# Shaping a minibinder against a bacterial DUF4174 protein

The target was a bacterial DUF4174 domain-containing protein, and the sequence used may represent a single domain of it. Its binding site combined an accessible tryptophan, a patch of charged residues and methionines, and a hydrophobic N-terminal stretch.

Target sequence: MKAILILLLATLAFTAHATDNPLQAELWKTRPLILLADDADDPLLVRVREALAQPANREAFAERDMVLYTVVGRAGQRNDQPLDPIATRRLLLALDAGNRRPQLILLGKDGGKKIQQGADADLRVIFAAIDRMPMRQGE

Starting sequence of the 68-residue minibinder: SDFYDVGNMTKKDLEKLGDEYNKMEKRAKERAKGYKGLSEEQLIEAVMTPKEKRLLRIQQEAQAKYPD

Folding the sequences together gives this model.
């Protein structure tokens, strides 16, 4: 639909700040999985982190070129590395996910939002969705 | 060279395109800071060179050809 405009996440008119949206560096390189939660103990966040603590799931995640972003409140991380607050704000603005939490969002390598779900999201379903993507099938 | 063959891009070609696109977009955003009330199309016409517009078009073509 408007995947190309969504890829431009930081539209020229509205995001001209010095600190870049960190998702731009993922373009054509990774499939970001983004978790938005109010609290560190949110069941969605805990469930996904516990799944990724298992070596088989971590390997499956890496094999699909995925990276994990988490935003708890206003504190963002890429994998285990904290994002500065300005970068976190730019990520949230570019993502345009609304205010509901928790959320899980998957971006494709093309930068488009492919999945946007609430508390019921499941990592196995995410892997299956990636495996149906045309670019994934050509990998 | 400024030419990309979108019909035959490898993983590394796409990664390089993304890097070049990101650099161009950042420079265009810096130029756009002085404008208010313009649409995205108007900003592109106001701040992008012909070479930069070609890179934008190439990125859009790549997204259409290699959806993920």
């Amino acid at each position: 639909m408007k995947a190309i405009l969504i890829l431009l996440l930081a539209t020229l008119a509205f995001t001209a700040h010095a600190t870049d949206n960190p998702l731009q560096a993922e373009l054509w390189k990774t499939r970001p999985l983004i978790l938005l939660a109010d609290d560190a103990d949110d069941p969605l966040l805990v469930r996904v982190r516990e799944a990724l603590a298992q070596p088989a799931n971590r390997e499956a995640f890496a094999e699909r070129d995925m990276v994990l972003y988490t935003v708890v409140g206003r504190a963002g991380q890429r994998n285990d590395q904290p994002l500065d607050p300005i970068a976190t704000r730019r990520l949230l603005l570019a993502l345009d996910a609304g205010n509901r939490r928790p959320q899980l969002i998957l971006l494709g390598k093309d930068g488009g939002k492919k999945i946007q779900q609430g508390a019921d999201a499941d990592l196995r379903v995410i892997f299956a969705a990636i495996d149906r993507m045309p670019m994934r099938q050509g990998e | 060279s400024d030419f990309y063959d979108v019909g035959n891009m490898t993983k590394k070609d796409l990664e390089k395109l993304g890097d070049e696109y990101n650099k161009m977009e950042k420079r265009a955003k810096e130029r756009a800071k002085g404008y208010k009330g313009l649409s995205e199309e108007q900003l592109i016409e106001a701040v992008m060179t012909p070479k930069e517009k070609r890179l934008l078009r190439i990125q859009q073509e790549a997204q259409a050809k290699y959806p993920d």

All structures and effects on binding described here were computed, and none was measured at the bench.

In the starting model, binder helices 1 and 3 met around target W28, which touched binder L14, Q59, A62, Q63 and Y66. Helix 1 also ran past target Q24 and K29, while the binder's C-terminal D68 reached target R31 and the G108–D110 loop. Each trial mutated the best design so far, called the parent sequence, and was compared with it.

## Helix 1 and the surface around target Q24

Trial 1 introduced N22A/E25M/K26N/Q63A, which was predicted to improve binding. On helix 1, binder N22 and E25 had both hydrogen-bonded to target Q24. Afterwards A22 simply rested against that glutamine, M25 lay against target F14, and N26 grazed target T19, D20 and Q24, where the lysine had found no lasting partner. On helix 3, Q63A gave up packing against target I4 and a hydrogen bond to the target D110 backbone, and left only a light touch on target W28.

The binder also shifted, bringing its L17, Y21 and E40 against target W28, L27 and F14, respectively. The new packing may have outweighed the lost hydrogen bonds, although no single mutation could be credited. All four were carried forward.

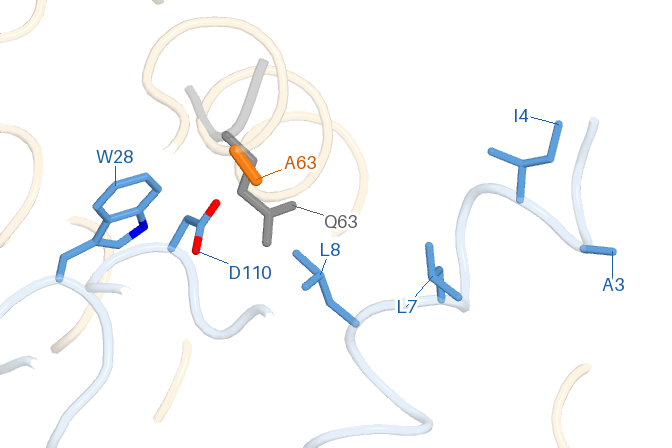
Binder Q63A near target I4, W28 and D110, with the old side chain in gray, the new one in orange and target residues in blue. Dashes in these pictures mark polar contacts in a single prediction; the text goes by what most predictions agree on, which may be fewer bonds.

In trial 2, Y4F/K29E ranked higher than the parent sequence. Binder K29, on helix 1, had lain against target A13 and A18 and hydrogen-bonded to the A13 backbone. The glutamate instead formed a salt bridge with target R90 and touched target L8. In the adjusted pose, binder M25 met target Q24 and binder Q59 gained a hydrogen bond to the target D110 backbone. Binder position 4, in a loop, had no persistent contact as either residue, so the new charge pair was the likelier explanation, though it was not tested alone. Both mutations entered the parent sequence.

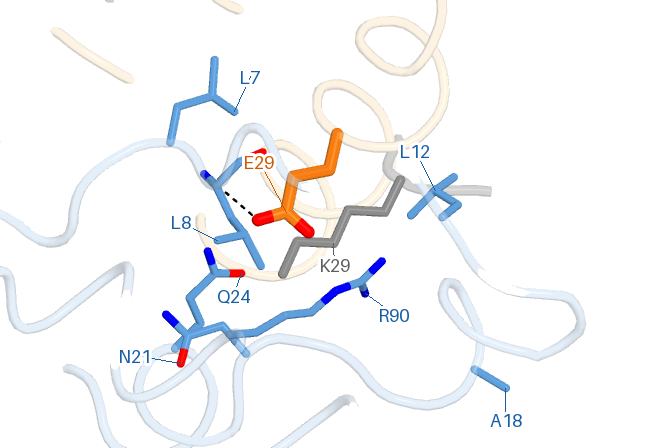
Binder K29E with target L8, A18, Q24 and R90.

## The binder's C terminus and target R31

Trial 3, E15V/D68I, was predicted to impair binding severely. Binder D68 had formed a salt bridge with target R31 and hydrogen bonds with target K109 and D110. Isoleucine, whose side chain offers neither charge nor hydrogen bonding, lay against target K114 and M133 instead. On helix 1, V15 made firmer contact with target K29 than the glutamate had, but binder L17 came away from target W28. Loss of the polar anchor at the terminus probably mattered most, although the valine may have contributed. Neither mutation was kept.

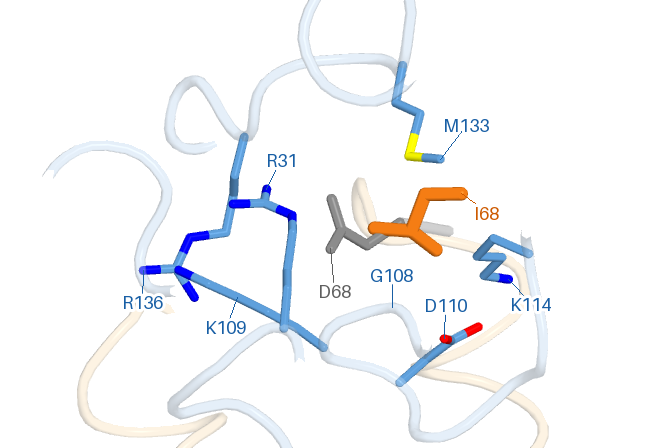
Binder D68I among target R31, K109, D110, K114 and M133.

Trial 4 combined L14I/E29V/A64D/D68K and ranked far lower. The variant could not be placed reliably on the target, so only the old contacts offered clues. Binder L14 had leaned on target W28, binder E29 and D68 had paired with target R90 and R31, and binder A64 on helix 3 had had no stable partner. Removing both carboxylates and putting a lysine where it would face an arginine was plausibly costly, as reshaping the leucine may also have been. The parent sequence stood.

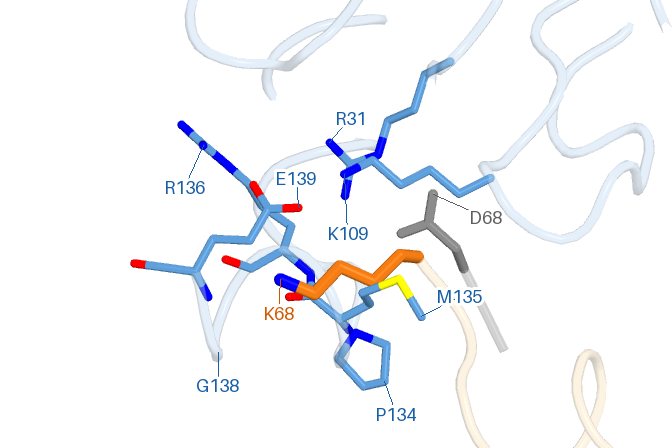
Binder D68K, with the variant laid onto the parent's pose, beside target R31, K109 and M135.

## The rim around target L27 and W28

Trial 5 tested Y21W/A63Q, and the ranking hardly moved. On helix 1, W21 preserved the tyrosine's packing against target L27 and added a hydrogen bond to target Q24. The restored binder Q63 again reached target I4 and the D110 backbone, but binder Q59 lost its own bond to that backbone. Gains and losses seemed to cancel, and the pair was not adopted.

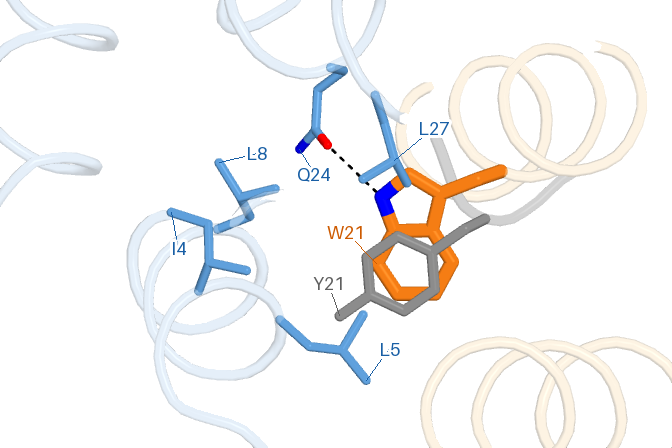
Binder Y21W beside target L8, Q24 and L27.

A64S, in trial 6, left predicted binding essentially unchanged. Neither alanine nor serine at this helix 3 position engaged the target consistently, so the added hydroxyl presumably had little to offer. The bond from binder Q59 to target D110 disappeared without evident cost. Alanine stayed.

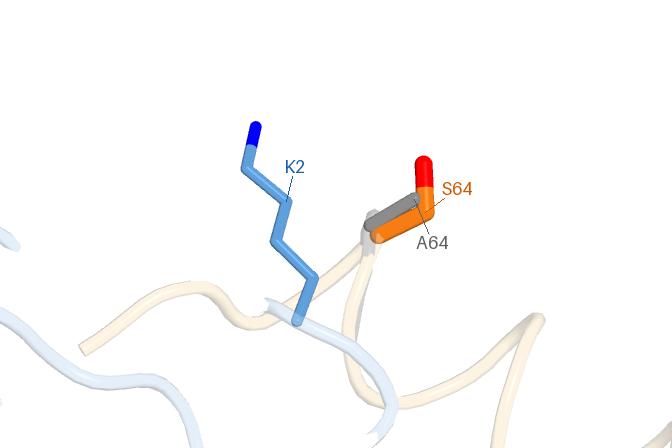
Binder A64S and target K2.

## Polar contacts across the interface

With E29K/D68P, trial 7 ranked far below the parent sequence. No dependable bound structure emerged. The mutations removed the binder's acidic partners for target R90 and R31, and proline also lacks a backbone NH and restricts the shape of the terminus. Either change could have hurt, and both were discarded.

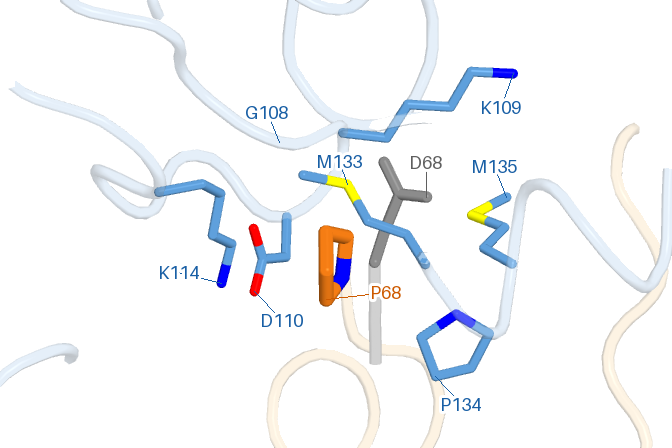
Binder D68P near target K109, D110, M133 and M135.

Trial 8 made A22K/M25Q/N26Y/Q59E, a set predicted to impair binding greatly. In the parent sequence, binder A22 and M25 had lain against target Q24, and binder N26 had hydrogen-bonded to target D20. Binder Q59, on helix 3, had packed against target L27 and W28 while bonding to W28 and the D110 backbone. The variant's position was too uncertain to read new contacts. Lysine and tyrosine may have crowded the helix 1 face, while glutamate would have replaced a hydrogen-bond donor with a negative charge near target D110. These effects could not be separated, and the set was dropped.

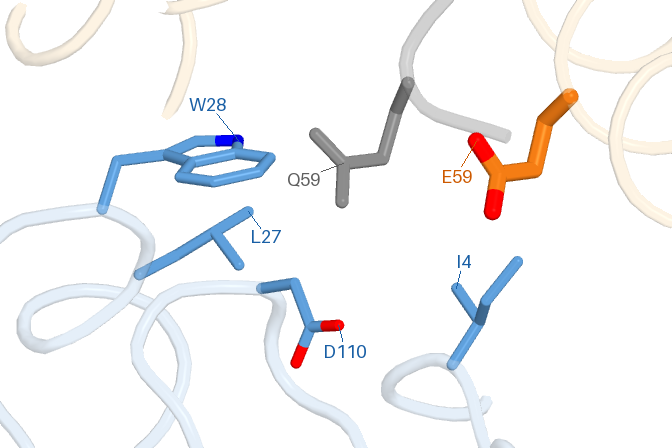
Binder Q59E, with the variant superimposed on the parent's pose, near target L27, W28 and D110.

## The far end of helix 1 and the following loop

In trial 9, L38M ranked about level with the parent sequence. This binder loop position held no lasting contact with the target before or after, and one flexible hydrophobic side chain apparently served as well as the other. Leucine was retained.

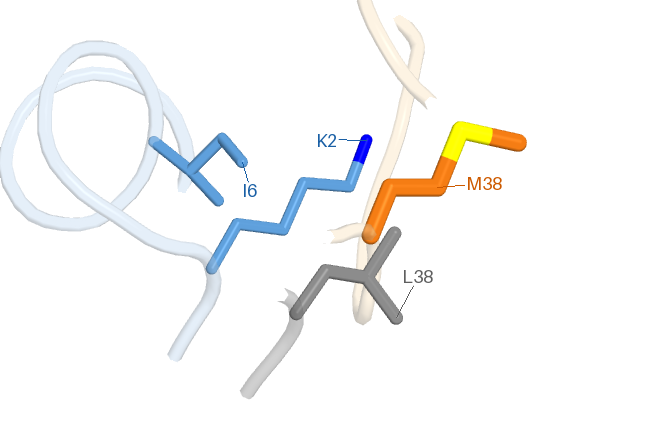
Binder L38M with target K2 and I6.

Trial 10, E30P, ranked much lower. Binder E30 had made no regular contact in the parent's model, so no lost interaction accounted for the result. It lay within helix 1, however, where proline would interrupt backbone hydrogen bonding right beside binder E29. A distorted helix could explain why the variant had no well-defined binding mode. The proline was rejected.

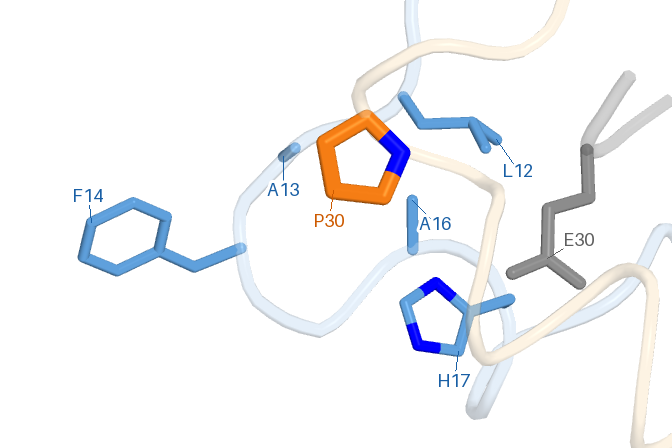
Binder E30P, with the variant laid onto the parent's pose, near target A13, F14 and H17.

M25L, in trial 11, made no appreciable difference to predicted binding. Leucine kept the methionine's contact with target Q24 and also reached target L8, while binder L43 left target L9 and binder Q59 lost its bond to target D110. Either nonpolar residue appeared to suit this helix 1 position, and methionine remained.

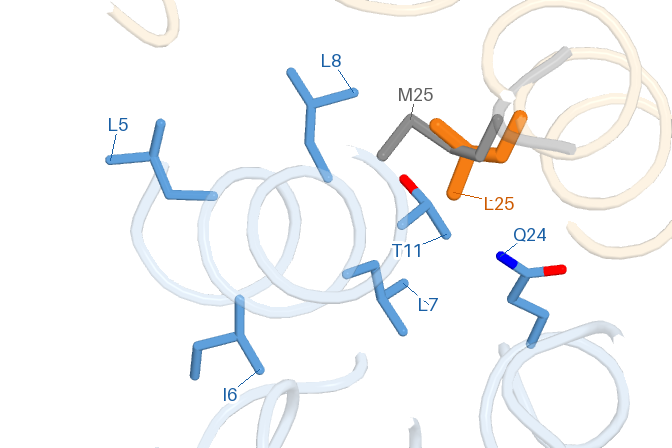
Binder M25L beside target L8, T11 and Q24.

## Helix 3 and the tail

Trial 12 made D68P alone, which was predicted to impair binding sharply. The aspartate had linked target R31, K109 and D110, and with proline in its place the binder found no trustworthy pose. This mutation was therefore enough to produce a drop like that of trial 7, which left the effect of E29K unresolved. It did not distinguish the lost charge from proline's backbone restrictions. The aspartate stayed.

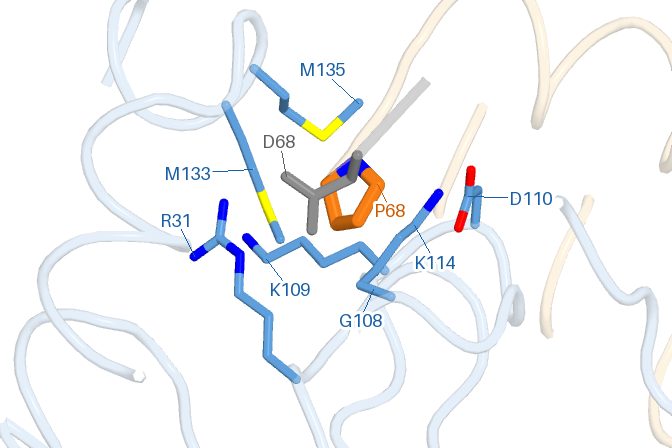
Binder D68P, with the variant placed on the parent's pose, among target R31, K109, D110 and M135.

Trial 13 made P50A, which was predicted to improve binding. Binder position 50, early in helix 3, made no sustained target contact as either residue, so direct contacts did not explain the gain. The pose shifted, and the backbone of binder E15 acquired a hydrogen bond to target K29. Alanine may have let the helices settle differently, but that was conjecture. P50A joined the parent sequence.

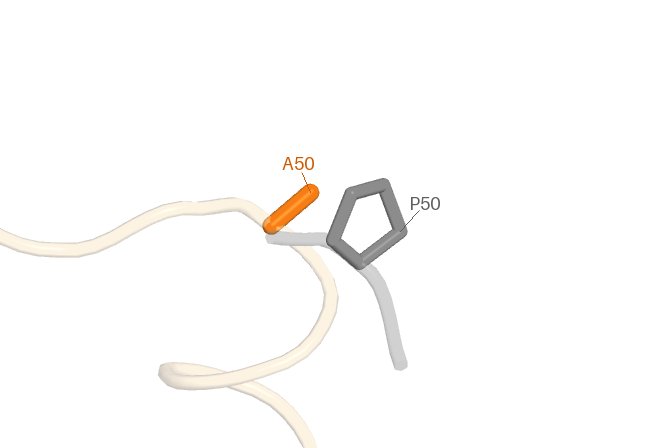
Binder P50A, with no target residue near enough to be drawn.

For trial 14, R27F/Q59N/P67R/D68S ranked far lower. On helix 1, F27 lost the arginine's glancing contact with target F14. The shorter binder N59 still hydrogen-bonded to target W28, but gave up the glutamine's packing and its bond to target D110. In the tail, R67 made a backbone hydrogen bond with target M135 while bringing positive charge close to target K114.

Binder S68 kept hydrogen bonds to target K109 and D110 but had no salt bridge to target R31. That suggested hydrogen bonding alone could not replace the aspartate, though the accompanying mutations clouded the comparison. None was carried forward.

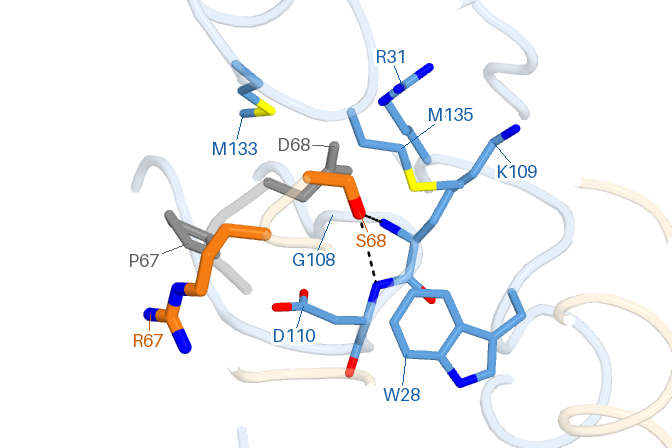
Binder D68S and P67R with target R31, K109, D110 and M135.

## Helix 1 against target W28 and K29

D19E, in trial 15, ranked lower than the parent sequence. Binder D19 had formed a salt bridge with target K29, and glutamate preserved it while adding packing against the lysine. The binder moved, however, so that its L14 gained contact with target M135 and its N26 no longer packed against target D20. Accommodating the extra methylene may have worsened the fit further along the helix. Aspartate was retained.

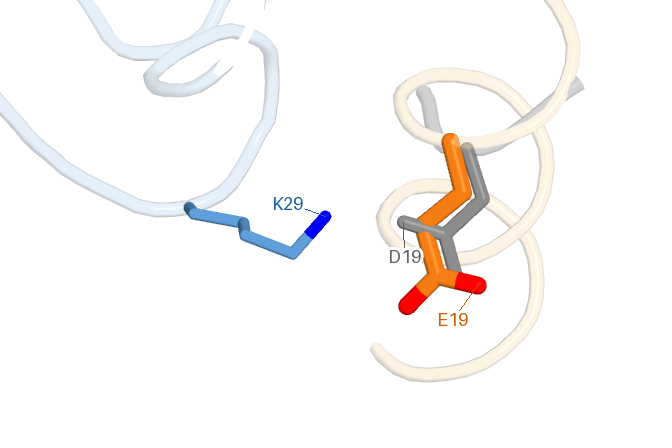
Binder D19E and target K29, with the parent binder laid onto the new pose.

Trial 16 tested L14I, and the mutation was predicted to impair binding heavily. Both isomers touched target W28, but with isoleucine binder Y66 lost its contact with that ring, while binder D68 gained packing against target D110. Isoleucine branches closer to the backbone and is less favorable in a helix, so it may have disturbed the cluster around the tryptophan, although the contact changes were modest for so large a drop. The result also meant that trial 4 could not be blamed with certainty on its charge changes alone. Leucine stayed.

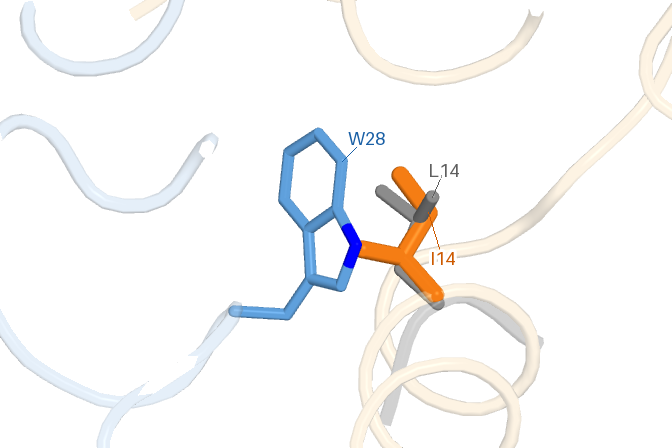
Binder L14I and target W28, with the parent binder superimposed on the new pose.

## The interface as a whole

The best design came from trial 13 and carried Y4F/N22A/E25M/K26N/K29E/P50A/Q63A. It ranked far higher than the starting design, and its interface was predicted with confidence.

Final sequence: SDFFDVGNMTKKDLEKLGDEYAKMMNRAEERAKGYKGLSEEQLIEAVMTAKEKRLLRIQQEAAAKYPD

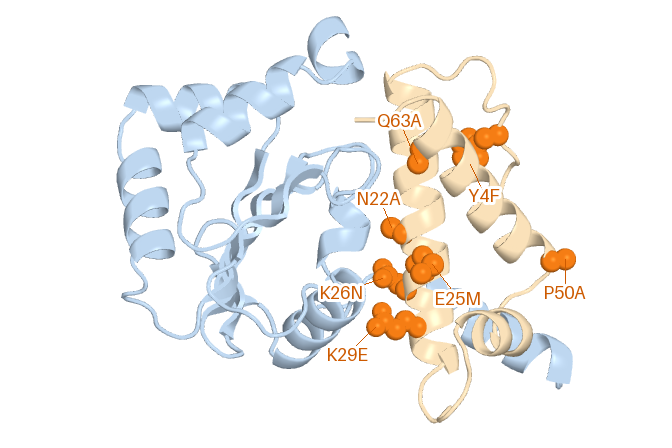
The whole final complex, with the target in pale blue, the binder in pale orange and side chains that differ from the start as orange spheres.

The predictions favored a binder that enclosed target W28 and covered target L27 with aliphatic and aromatic side chains, supplied by binder L14, L17, Y21 and Y66. A glutamine at binder position 59 both packed there and hydrogen-bonded to the tryptophan. Beside target Q24, the favored designs had a small alanine at binder position 22 and methionine or leucine at 25, with asparagine at 26 reaching target D20, although these choices were mostly tested in groups.

Around that center, the models favored acidic side chains facing the target's basic ones: binder D68 at target R31, binder D19 at target K29, and binder E29 and E30 at target R90. Every variant that replaced D68 ranked far lower, and at position 19 aspartate was preferred to glutamate.

The predictions argued against β-branched isoleucine at binder position 14, proline within helix 1 or at the C terminus, and, less certainly, new charges placed beside like charges on the target. Positions without direct contacts tolerated mild substitutions at 38 and 64 and benefited from alanine at 50, whereas at contact positions 14 and 19 even a conservative change weakened predicted binding.